# Shaping a minibinder for a Maricaulis adhesin head domain

The target is a putative auto-transporter adhesin head GIN domain-containing protein from Maricaulis, possibly just one domain of it.

Target sequence: MTRYILAALGGAAVLAGSGWAQDSRDIEVGAFDRVEARGGLRLEIVRGDNPGVRLEGNGSDFDDIEVAVQGDELRIRQDTGWFMRNRQLDVVVHVTMRDFESLDFSRGISARVTDIQAGHLDVDINTGAAARLSGTCETLVIGLSTGVSLNARDLVCEDVELEASTGADASVHATSRIEARASMGADIDVYGSPGQRDVSASMGGDISFRN

Starting minibinder, 67 residues: DIIEELAERVLKKVKTEEDFVAILQAFKEIVKRLRKEGRSDENLSIILSLNDFAKELVKRYPEREAQ

Folding the sequences together gives this model.
């Protein structure tokens, strides 16, 4: 049961549709500082003062996307129906959020998250999802598993804790401290030359420090 | 199901940790290449199936280490 809650409309400021056959739909949602997303769709998240959600793309695919807020969490999920079919939707879900506490992407999500400003941020990426993150934070805790890719080189955080497994690939940027575990073929590149390092690699994992 | 059966058959041929790691490295490279080819129903389906397969391998590998 998907429910839409009236939210501030100020987040609709960027409706720069560019092409033929592009549809747009604003989704009214309540307050959130956590995002959970799964499915074959693209996700564009930016920090802003007017939180909101907008779908852009092939309008016939919009009905396959459930968007709702439960508690403090925005949930974006591809509705696969009772056949559980995996489809790559021709949709970009645009999210504006003010505060960043948690990002959880899975099952084919392709995400770009920009202008992050966070004290503490939790990130979980699993099951074939991929993300590019940029901005700043104080503490960053990351879990990566099963064929995922994370490019967080441009997300500059003081303290980073990262666990990556099962073929995950990650780039992160820590300016003070890194704690990292890489296993089962995972690769981690660490930028920022952190002065405190607690790292471990096993079962074909690799952790490299880059300039 | 078919993914679980295939995982069991593949693991019977794995003799060392090095063999297991090589399979996971191949899995990683295939997923990376599919992601670069672009987003399509076919590529997404293959990526998700490969991920399910890799999960079954990882789940089962510790169970046979006693041999």
């Amino acid at each position: 049961m998907t429910r839409y809650i009236l939210a501030a409309l100020g987040g609709a400021a960027v409706l720069a549709g560019s092409g033929w056959a592009q549809d747009s739909r604003d989704i009214e949602v309540g307050a959130f500082d956590r995002v959970e997303a799964r499915g074959g769709l693209r996700l564009e998240i930016v920090r802003g003062d007017n939180p909101g959600v907008r779908l852009e793309g092939n309008g016939s695919d919009f009905d396959d996307i459930e968007v709702a807020v439960q508690g403090d969490e925005l949930r974006i999920r591809q509705d696969t129906g009772w056949f559980m079919r995996n489809r790559q939707l021709d949709v970009v879900v645009h999210v504006t959020m003010r505060d960043f506490e948690s990002l959880d992407f899975s099952r084919g999500i392709s995400a770009r998250v920009t202008d992050i400003q966070a004290g503490h941020l939790d990130v979980d990426i699993n099951t074939g999802a991929a993300a590019r993150l940029s901005g700043t934070c104080e503490t960053l805790v990351i879990g990566l598993s099963t064929g995922v890719s994370l490019n967080a080189r441009d997300l500059v955080c003081e303290d980073v804790e990262l666990e990556a497994s099962t073929g995950a690939d990650a780039s992160v940027h820590a300016t003070s401290r890194i704690e990292a575990r890489a296993s089962m073929g995972a690769d981690i590149d660490v930028y920022g030359s952190p002065g405190q390092r607690d790292v471990s690699a096993s079962m074909g994992g690799d952790i490299s420090f880059r300039n | 199901d078919i993914i679980e059966e295939l995982a069991e058959r593949v693991l019977k041929k794995v003799k060392t940790e090095e063999d297991f790691v090589a399979i996971l490295q191949a899995f990683k490279e295939i997923v990376k290449r599919l992601r670069k080819e672009g987003r399509s129903d076919e590529n997404l389906s293959i990526i998700l199936s490969l991920n399910d397969f890799a999960k079954e391998l990882v789940k089962r590998y510790p169970e046979r280490e006693a041999q």

The site consists mostly of target loops rich in glycine and threonine. Target Met184 and Met203 offer nonpolar surface, Arg87 and Arg107 positive charge, and Asp169 and Asp187 negative charge. The binder meets the site with helix 2, helix 3 and the loop between them.

All structures and outcomes here are computed, so they are plausible predictions that no measurement has verified. Each step mutates the parent, meaning the best binder so far.

## Helices 2 and 3 and their connecting loop

Q: Does changing phenylalanine 20 to valine reduce the binder's hold on the target?

A: Yes, the predicted hold is reduced. Phe20, on helix 2, rests against target Met203, while valine makes no lasting contact, probably because it is too short. Other contacts shift too: binder Gln25 gains a hydrogen bond to the target backbone, but binder Asn51 loses one.

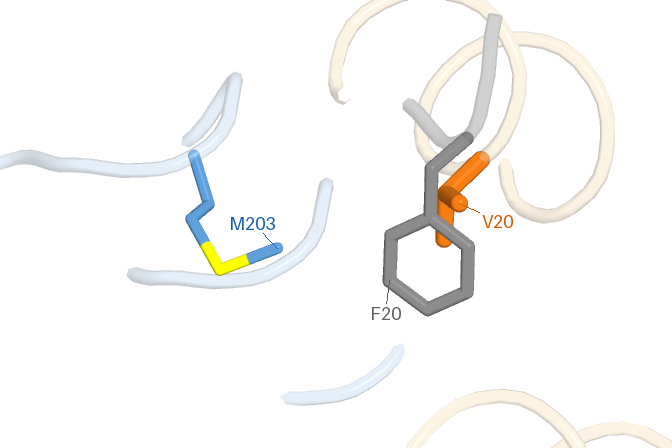
Phenylalanine 20 to valine beside target Met203, with the old side chain gray, the new one orange and the target blue. Here and below, any dashes link polar atoms that lie close in one sampled model; some don't hold up in repeat predictions, and the text doesn't count them.

Q: Does the variant with leucine 44 to proline and asparagine 51 to arginine outperform the parent?

A: No, it is predicted to bind far worse. On helix 3, Leu44 lies against target Arg87 and Gln88, while Asn51 touches target Thr127 and Thr146 and hydrogen-bonds to the Gly128 backbone. The variant cannot be placed reliably. Proline may disrupt the helix, and arginine may be too bulky.

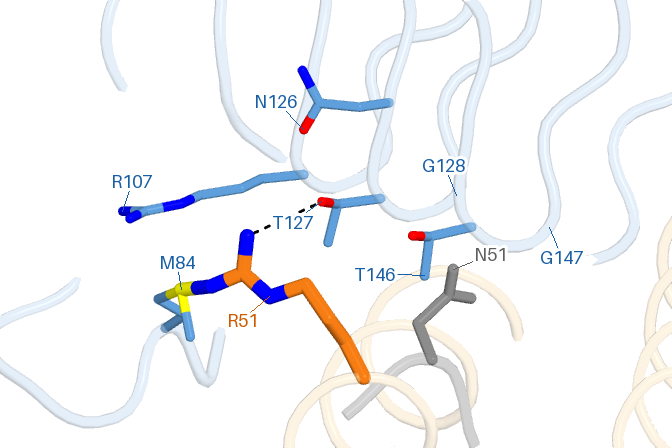
Asparagine 51 to arginine among target residues including Arg107, Thr127, Gly128 and Thr146.

Q: Consider arginine 35 to alanine with asparagine 51 to arginine. Does this raise, lower or preserve binding?

A: It lowers predicted binding sharply, leaving no dependable binding arrangement. Arg35, on helix 2, hydrogen-bonds to the backbone of target Gly128 and Gly147, which an alanine side chain cannot do. Binder Asn51 is also replaced again, so either mutation could be responsible.

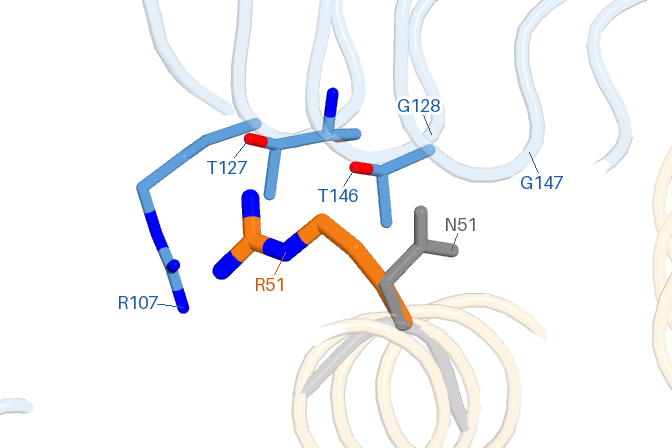
Asparagine 51 to arginine, overlaid on the parent's pose, near target Arg107, Thr127 and Thr146.

Q: How would you characterise the effect of phenylalanine 27 to lysine with asparagine 51 to serine?

A: Very unfavourable: modelled binding suffers greatly. Phe27, on helix 2, covers target Thr146, Gly147 and Thr166, next to the contacts of binder Asn51. The variant's position is uncertain, but a charge and a smaller polar group plausibly cover this uncharged patch poorly.

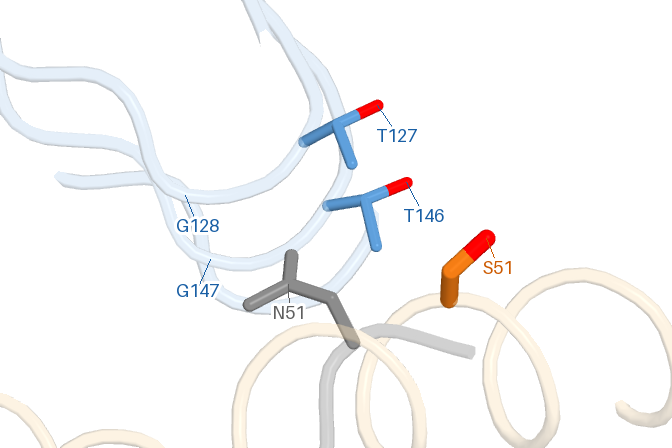
Asparagine 51 to serine, overlaid on the parent's pose, beside target Thr127, Gly128, Thr146 and Gly147.

Q: Judge glutamine 25 to arginine with serine 40 to aspartate: does binding drop?

A: Yes, predicted binding drops steeply, and no convincing complex emerges. Gln25, on helix 2, only grazes target Gly185 and Gly204, and Ser40, in the connecting loop, just brushes target Gln88. Such faint contacts do not explain the loss.

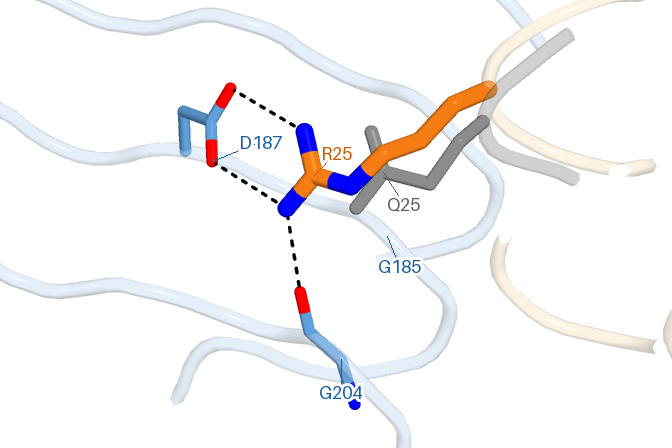
Glutamine 25 to arginine near target Gly185, Asp187 and Gly204.

Q: May I ask whether leucine 24 to glutamine with arginine 35 to histidine weakens the hold?

A: Yes, the computed hold is much weaker, and the binder's placement becomes unclear. Leu24, on helix 2, makes a nonpolar contact with target Met184, for which glutamine seems less suited. Histidine may also fall short of the target backbone that binder Arg35 reaches. This step cannot separate the two.

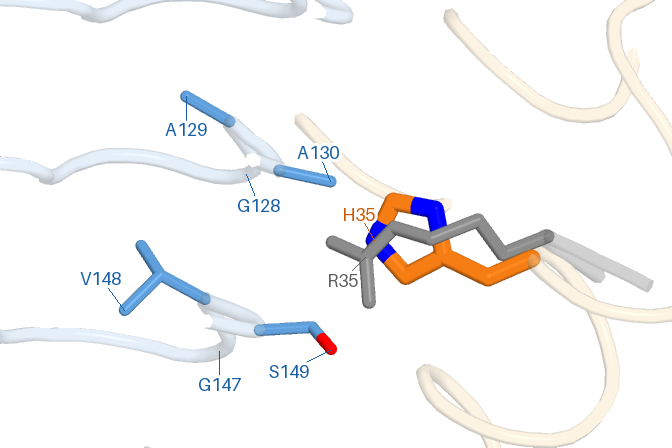
Arginine 35 to histidine near target Gly128, Ala130, Gly147 and Ser149.

Q: Does serine 40 to glutamine, on its own, outperform the parent?

A: No, it is predicted to underperform badly, with no trustworthy fit to the target. The marginal contact of binder Ser40 with target Gln88 does not account for this. An effect on the loop's shape is possible but unproven.

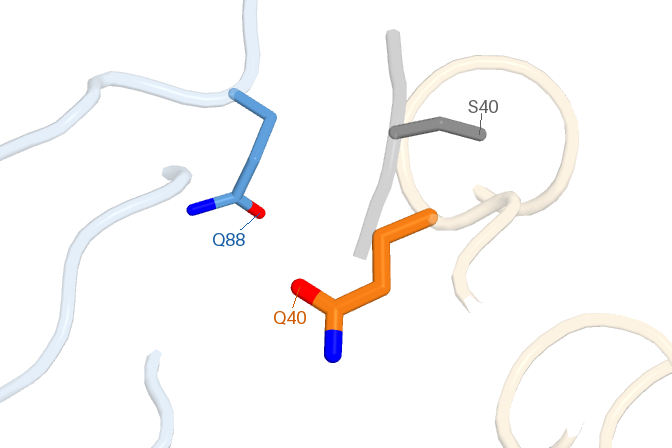
Serine 40 to glutamine, overlaid on the parent's pose, beside target Gln88.

## The target's threonines and neighbouring charges

Q: Consider asparagine 51 to threonine with lysine 55 to aspartate. Does binding rise, fall or stay level?

A: Predicted binding rises, and this variant becomes the parent. Thr51 keeps the packing against target Thr127 and Thr146, though the hydrogen bond to Gly128 goes. Lys55, one turn along helix 3, hydrogen-bonds to target Thr127 but sits near the positive target Arg107; Asp55 bonds to target Thr146 instead. Relief of charge repulsion may help, although neither mutation is tested alone.

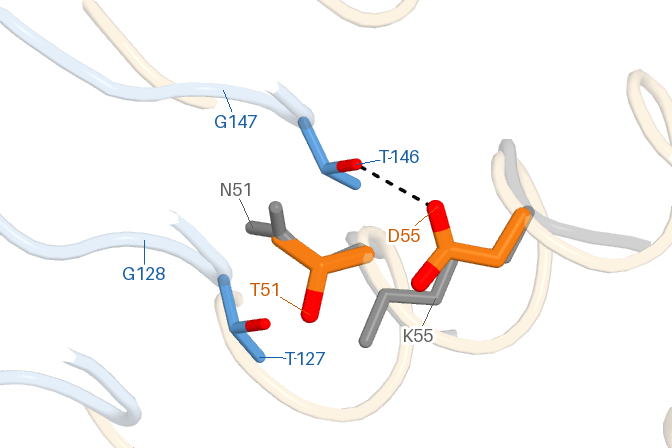
Asparagine 51 to threonine and lysine 55 to aspartate, with target Thr127, Gly128, Thr146 and Gly147.

Q: What is the effect of glutamine 25 to lysine?

A: Favourable: computed binding improves, and the mutation is kept. In the current parent, Gln25 hydrogen-bonds to the backbone of target Gly204. Lys25 instead lies against target Gly185 and Gly204. Its long side chain may suit the exposed backbone, and its charge may complement the target's acidic patch.

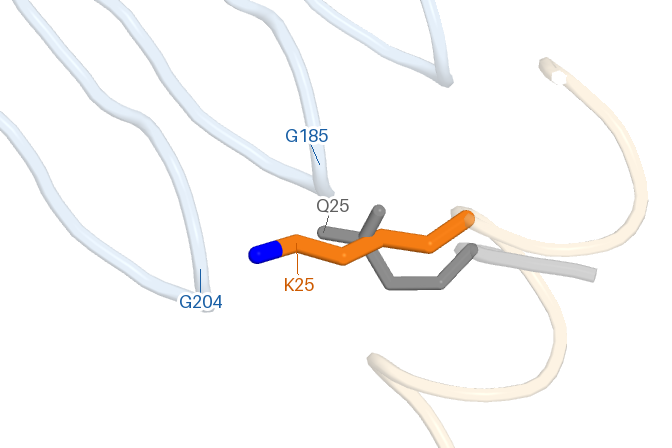
Glutamine 25 to lysine beside target Gly185 and Gly204.

Q: Judge valine 21 to asparagine with lysine 28 to glutamate: does binding drop?

A: Yes, it is expected to drop a long way. On helix 2, Lys28 forms a salt bridge with target Asp187 and a hydrogen bond to the Gly185 backbone. Glu28 loses both and puts negative charge near target Asp169 and Asp187, a likely penalty even though binder Lys25 takes over the salt bridge. Binder Asn21 may contribute too, since it keeps valine's contact with target Met203 but loses Gly204.

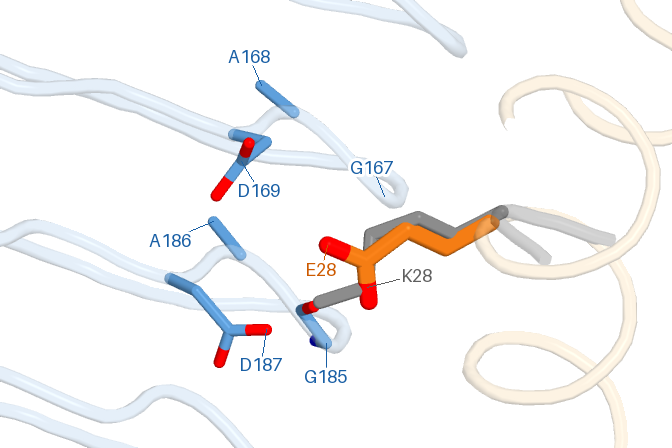
Lysine 28 to glutamate near target Gly167, Asp169, Gly185 and Asp187.

## The rim of the interface and the loop by target Gln88

Q: Does aspartate 19 to glutamate loosen the binder's hold?

A: No, the predicted hold is about the same, and the parent stays. Neither side chain at this helix 2 position makes sustained contact with the target. Binder Arg39 gains a hydrogen bond to target Ser110, without evident benefit.

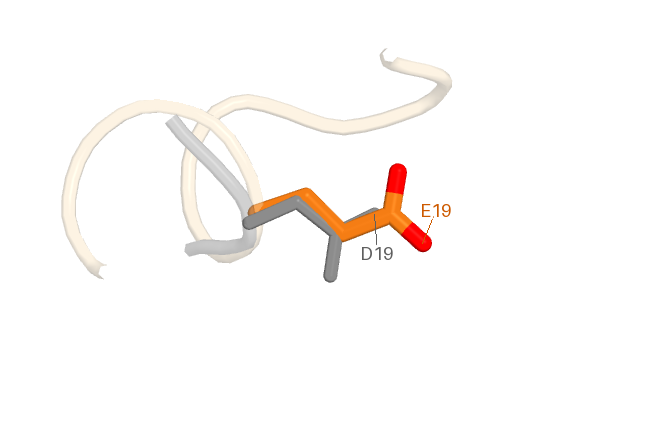
Aspartate 19 to glutamate, with no target residue close enough to draw.

Q: Does isoleucine 30 to arginine with arginine 39 to leucine outperform the parent?

A: Yes, it is predicted to bind better, and both mutations carry forward. Position 30, on helix 2, has no stable target contact either way. In the loop, Leu39 keeps the contact with target Gln88 and gives up the one with target Arg42. Meanwhile, binder Arg35 trades its hydrogen bond to target Gly147 for bonds to Ser110 and the backbone of Gly108 and Ile109. This rearrangement may underlie the gain, but neither mutation can claim it alone.

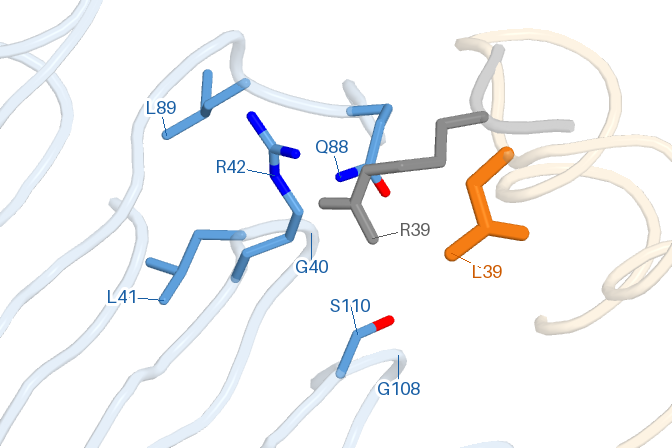
Arginine 39 to leucine near target Arg42, Gln88, Gly108 and Ser110.

Q: Consider glutamate 17 to methionine with serine 40 to alanine. Is binding raised, lowered or preserved?

A: It is greatly lowered in the prediction. Binder residue 17, on helix 2, still touches target Met203, and residue 40 still skims target Gln88. Binder Leu44 loses contact with target Asn86, which seems too little to explain so large a fall.

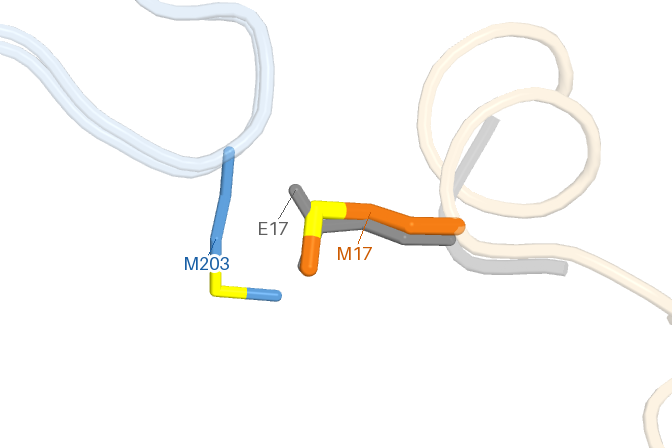
Glutamate 17 to methionine beside target Met203.

Q: How would you characterise serine 40 to aspartate with aspartate 55 to leucine?

A: Neutral: modelled binding is essentially unaltered, and neither mutation is kept. Asp40 remains at the fringe of target Gln88. Leu55 sits against target Thr146 without aspartate's hydrogen bond. That bond thus appears dispensable, suggesting that any earlier benefit at position 55 comes from removing lysine.

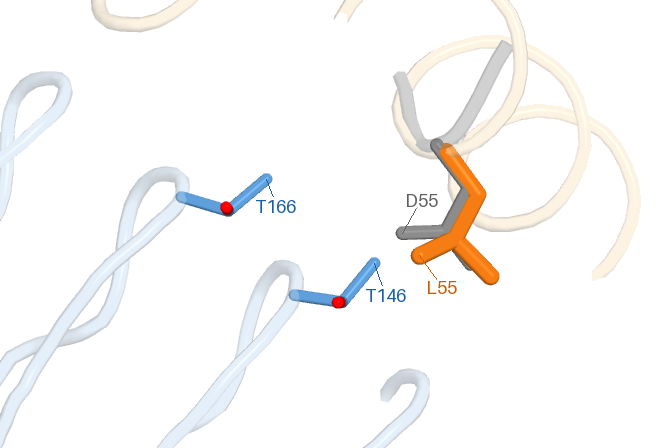
Aspartate 55 to leucine near target Thr146 and Thr166.

Q: Judge aspartate 41 to serine with lysine 59 to glutamate: does binding fall?

A: No, predicted binding holds steady, and the parent is unchanged. At the start of helix 3, serine does what aspartate does, touching target Arg87 and hydrogen-bonding to the Gln88 backbone. Farther along, binder position 59 has no persistent target contact with either charge.

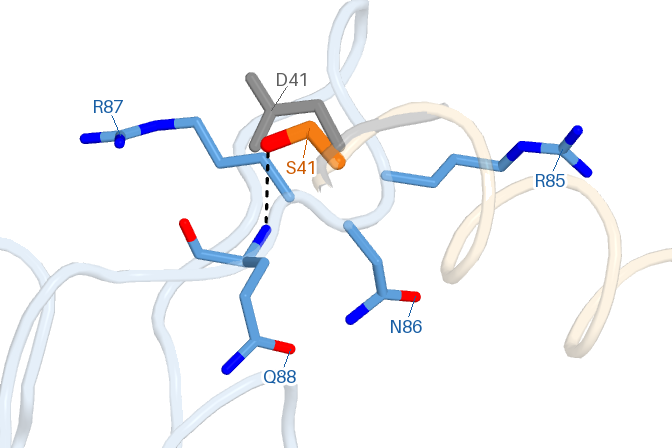
Aspartate 41 to serine beside target Arg85, Asn86, Arg87 and Gln88.

## Helix 2 and the target's methionines

Q: Might phenylalanine 20 to glutamine with valine 31 to serine reduce the hold?

A: Yes, the computed hold is far weaker, with no reliable bound position. Binder Phe20 leans on target Met203, while Val31 scarcely reaches target Gly147. Making both polar could harm the interface or the binder's own fold. The earlier loss with valine at position 20 makes Phe20 a likely contributor.

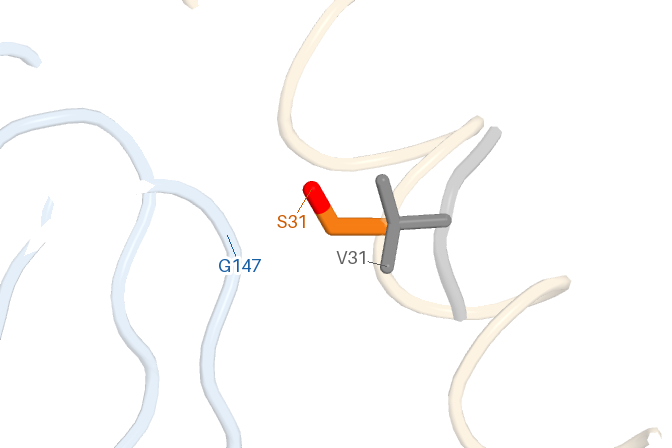
Valine 31 to serine, overlaid on the parent's pose, near target Gly147.

Q: Does the threonine 16 to serine variant outperform the parent?

A: No, they are predicted to perform alike, so Thr16 stays. This conservative change lies in the loop before helix 2, where neither residue steadily engages the target.

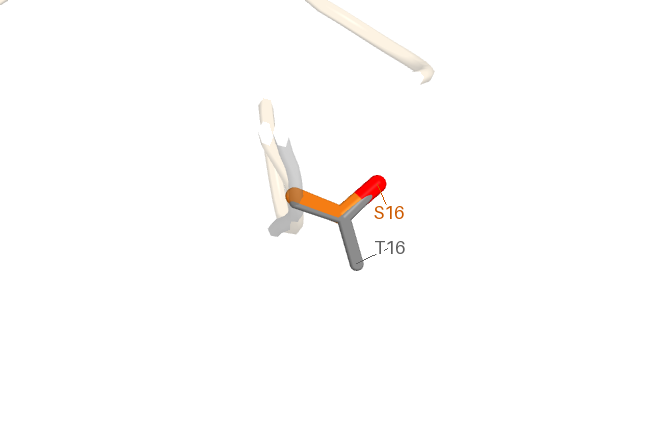
Threonine 16 to serine, with no target residue near enough to show.

Q: Consider leucine 24 to methionine with serine 40 to arginine. Does this raise, lower or preserve binding?

A: It preserves predicted binding, and the parent is retained. Met24 keeps leucine's contact with target Met184 and adds target Thr166, while binder Phe20 also reaches Met184. Arg40, like serine, hardly meets target Gln88. One nonpolar side chain seems able to stand in for another at position 24.

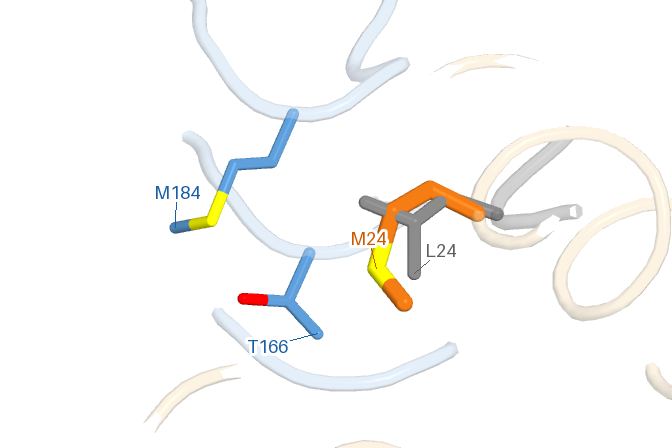
Leucine 24 to methionine beside target Thr166 and Met184.

## The interface as a whole

The best design carries asparagine 51 to threonine, lysine 55 to aspartate, glutamine 25 to lysine, isoleucine 30 to arginine and arginine 39 to leucine. It is predicted to bind far better than the starting design, and its interface is modelled with confidence.

Final sequence: DIIEELAERVLKKVKTEEDFVAILKAFKERVKRLRKEGLSDENLSIILSLTDFADELVKRYPEREAQ

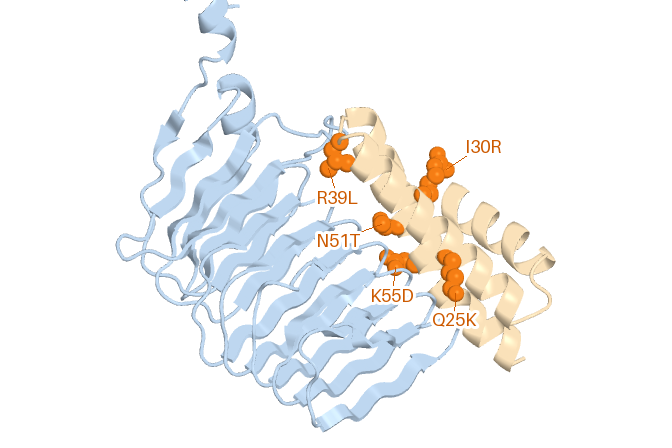
The final complex, with the target pale blue, the binder pale orange and the side chains that differ from the start as orange spheres.

The predictions favour a nonpolar face on helix 2, with Phe20, Val21 and leucine or methionine at 24 over target Met203 and Met184, and Phe27 over target Thr146 and Thr166. Binder Val58 and Tyr61 also cover the methionines, while Leu44 and Leu48 lie along target Arg87 and Arg107, though only position 44 among these four is mutated.

They also favour matched charges and contact with exposed backbone. Binder Lys25, Lys28 and Lys32 lie toward the acidic side, the latter two pairing with target Asp187 and Asp169, and binder Arg35 bonds to the backbone of the glycine-rich loops. Toward the target's arginines, the favoured binder has leucine at 39, a compact threonine at 51, and aspartate or leucine at 55.

The predictions argue against shrinking Phe20, making the nonpolar face polar, and placing an acid at 28, a shorter residue at 35, proline at 44 or arginine at 51, although most of this evidence comes from paired mutations. Binder position 40 calls for caution despite its slight contact: replacing its serine accompanies large predicted losses in some designs and little change in others.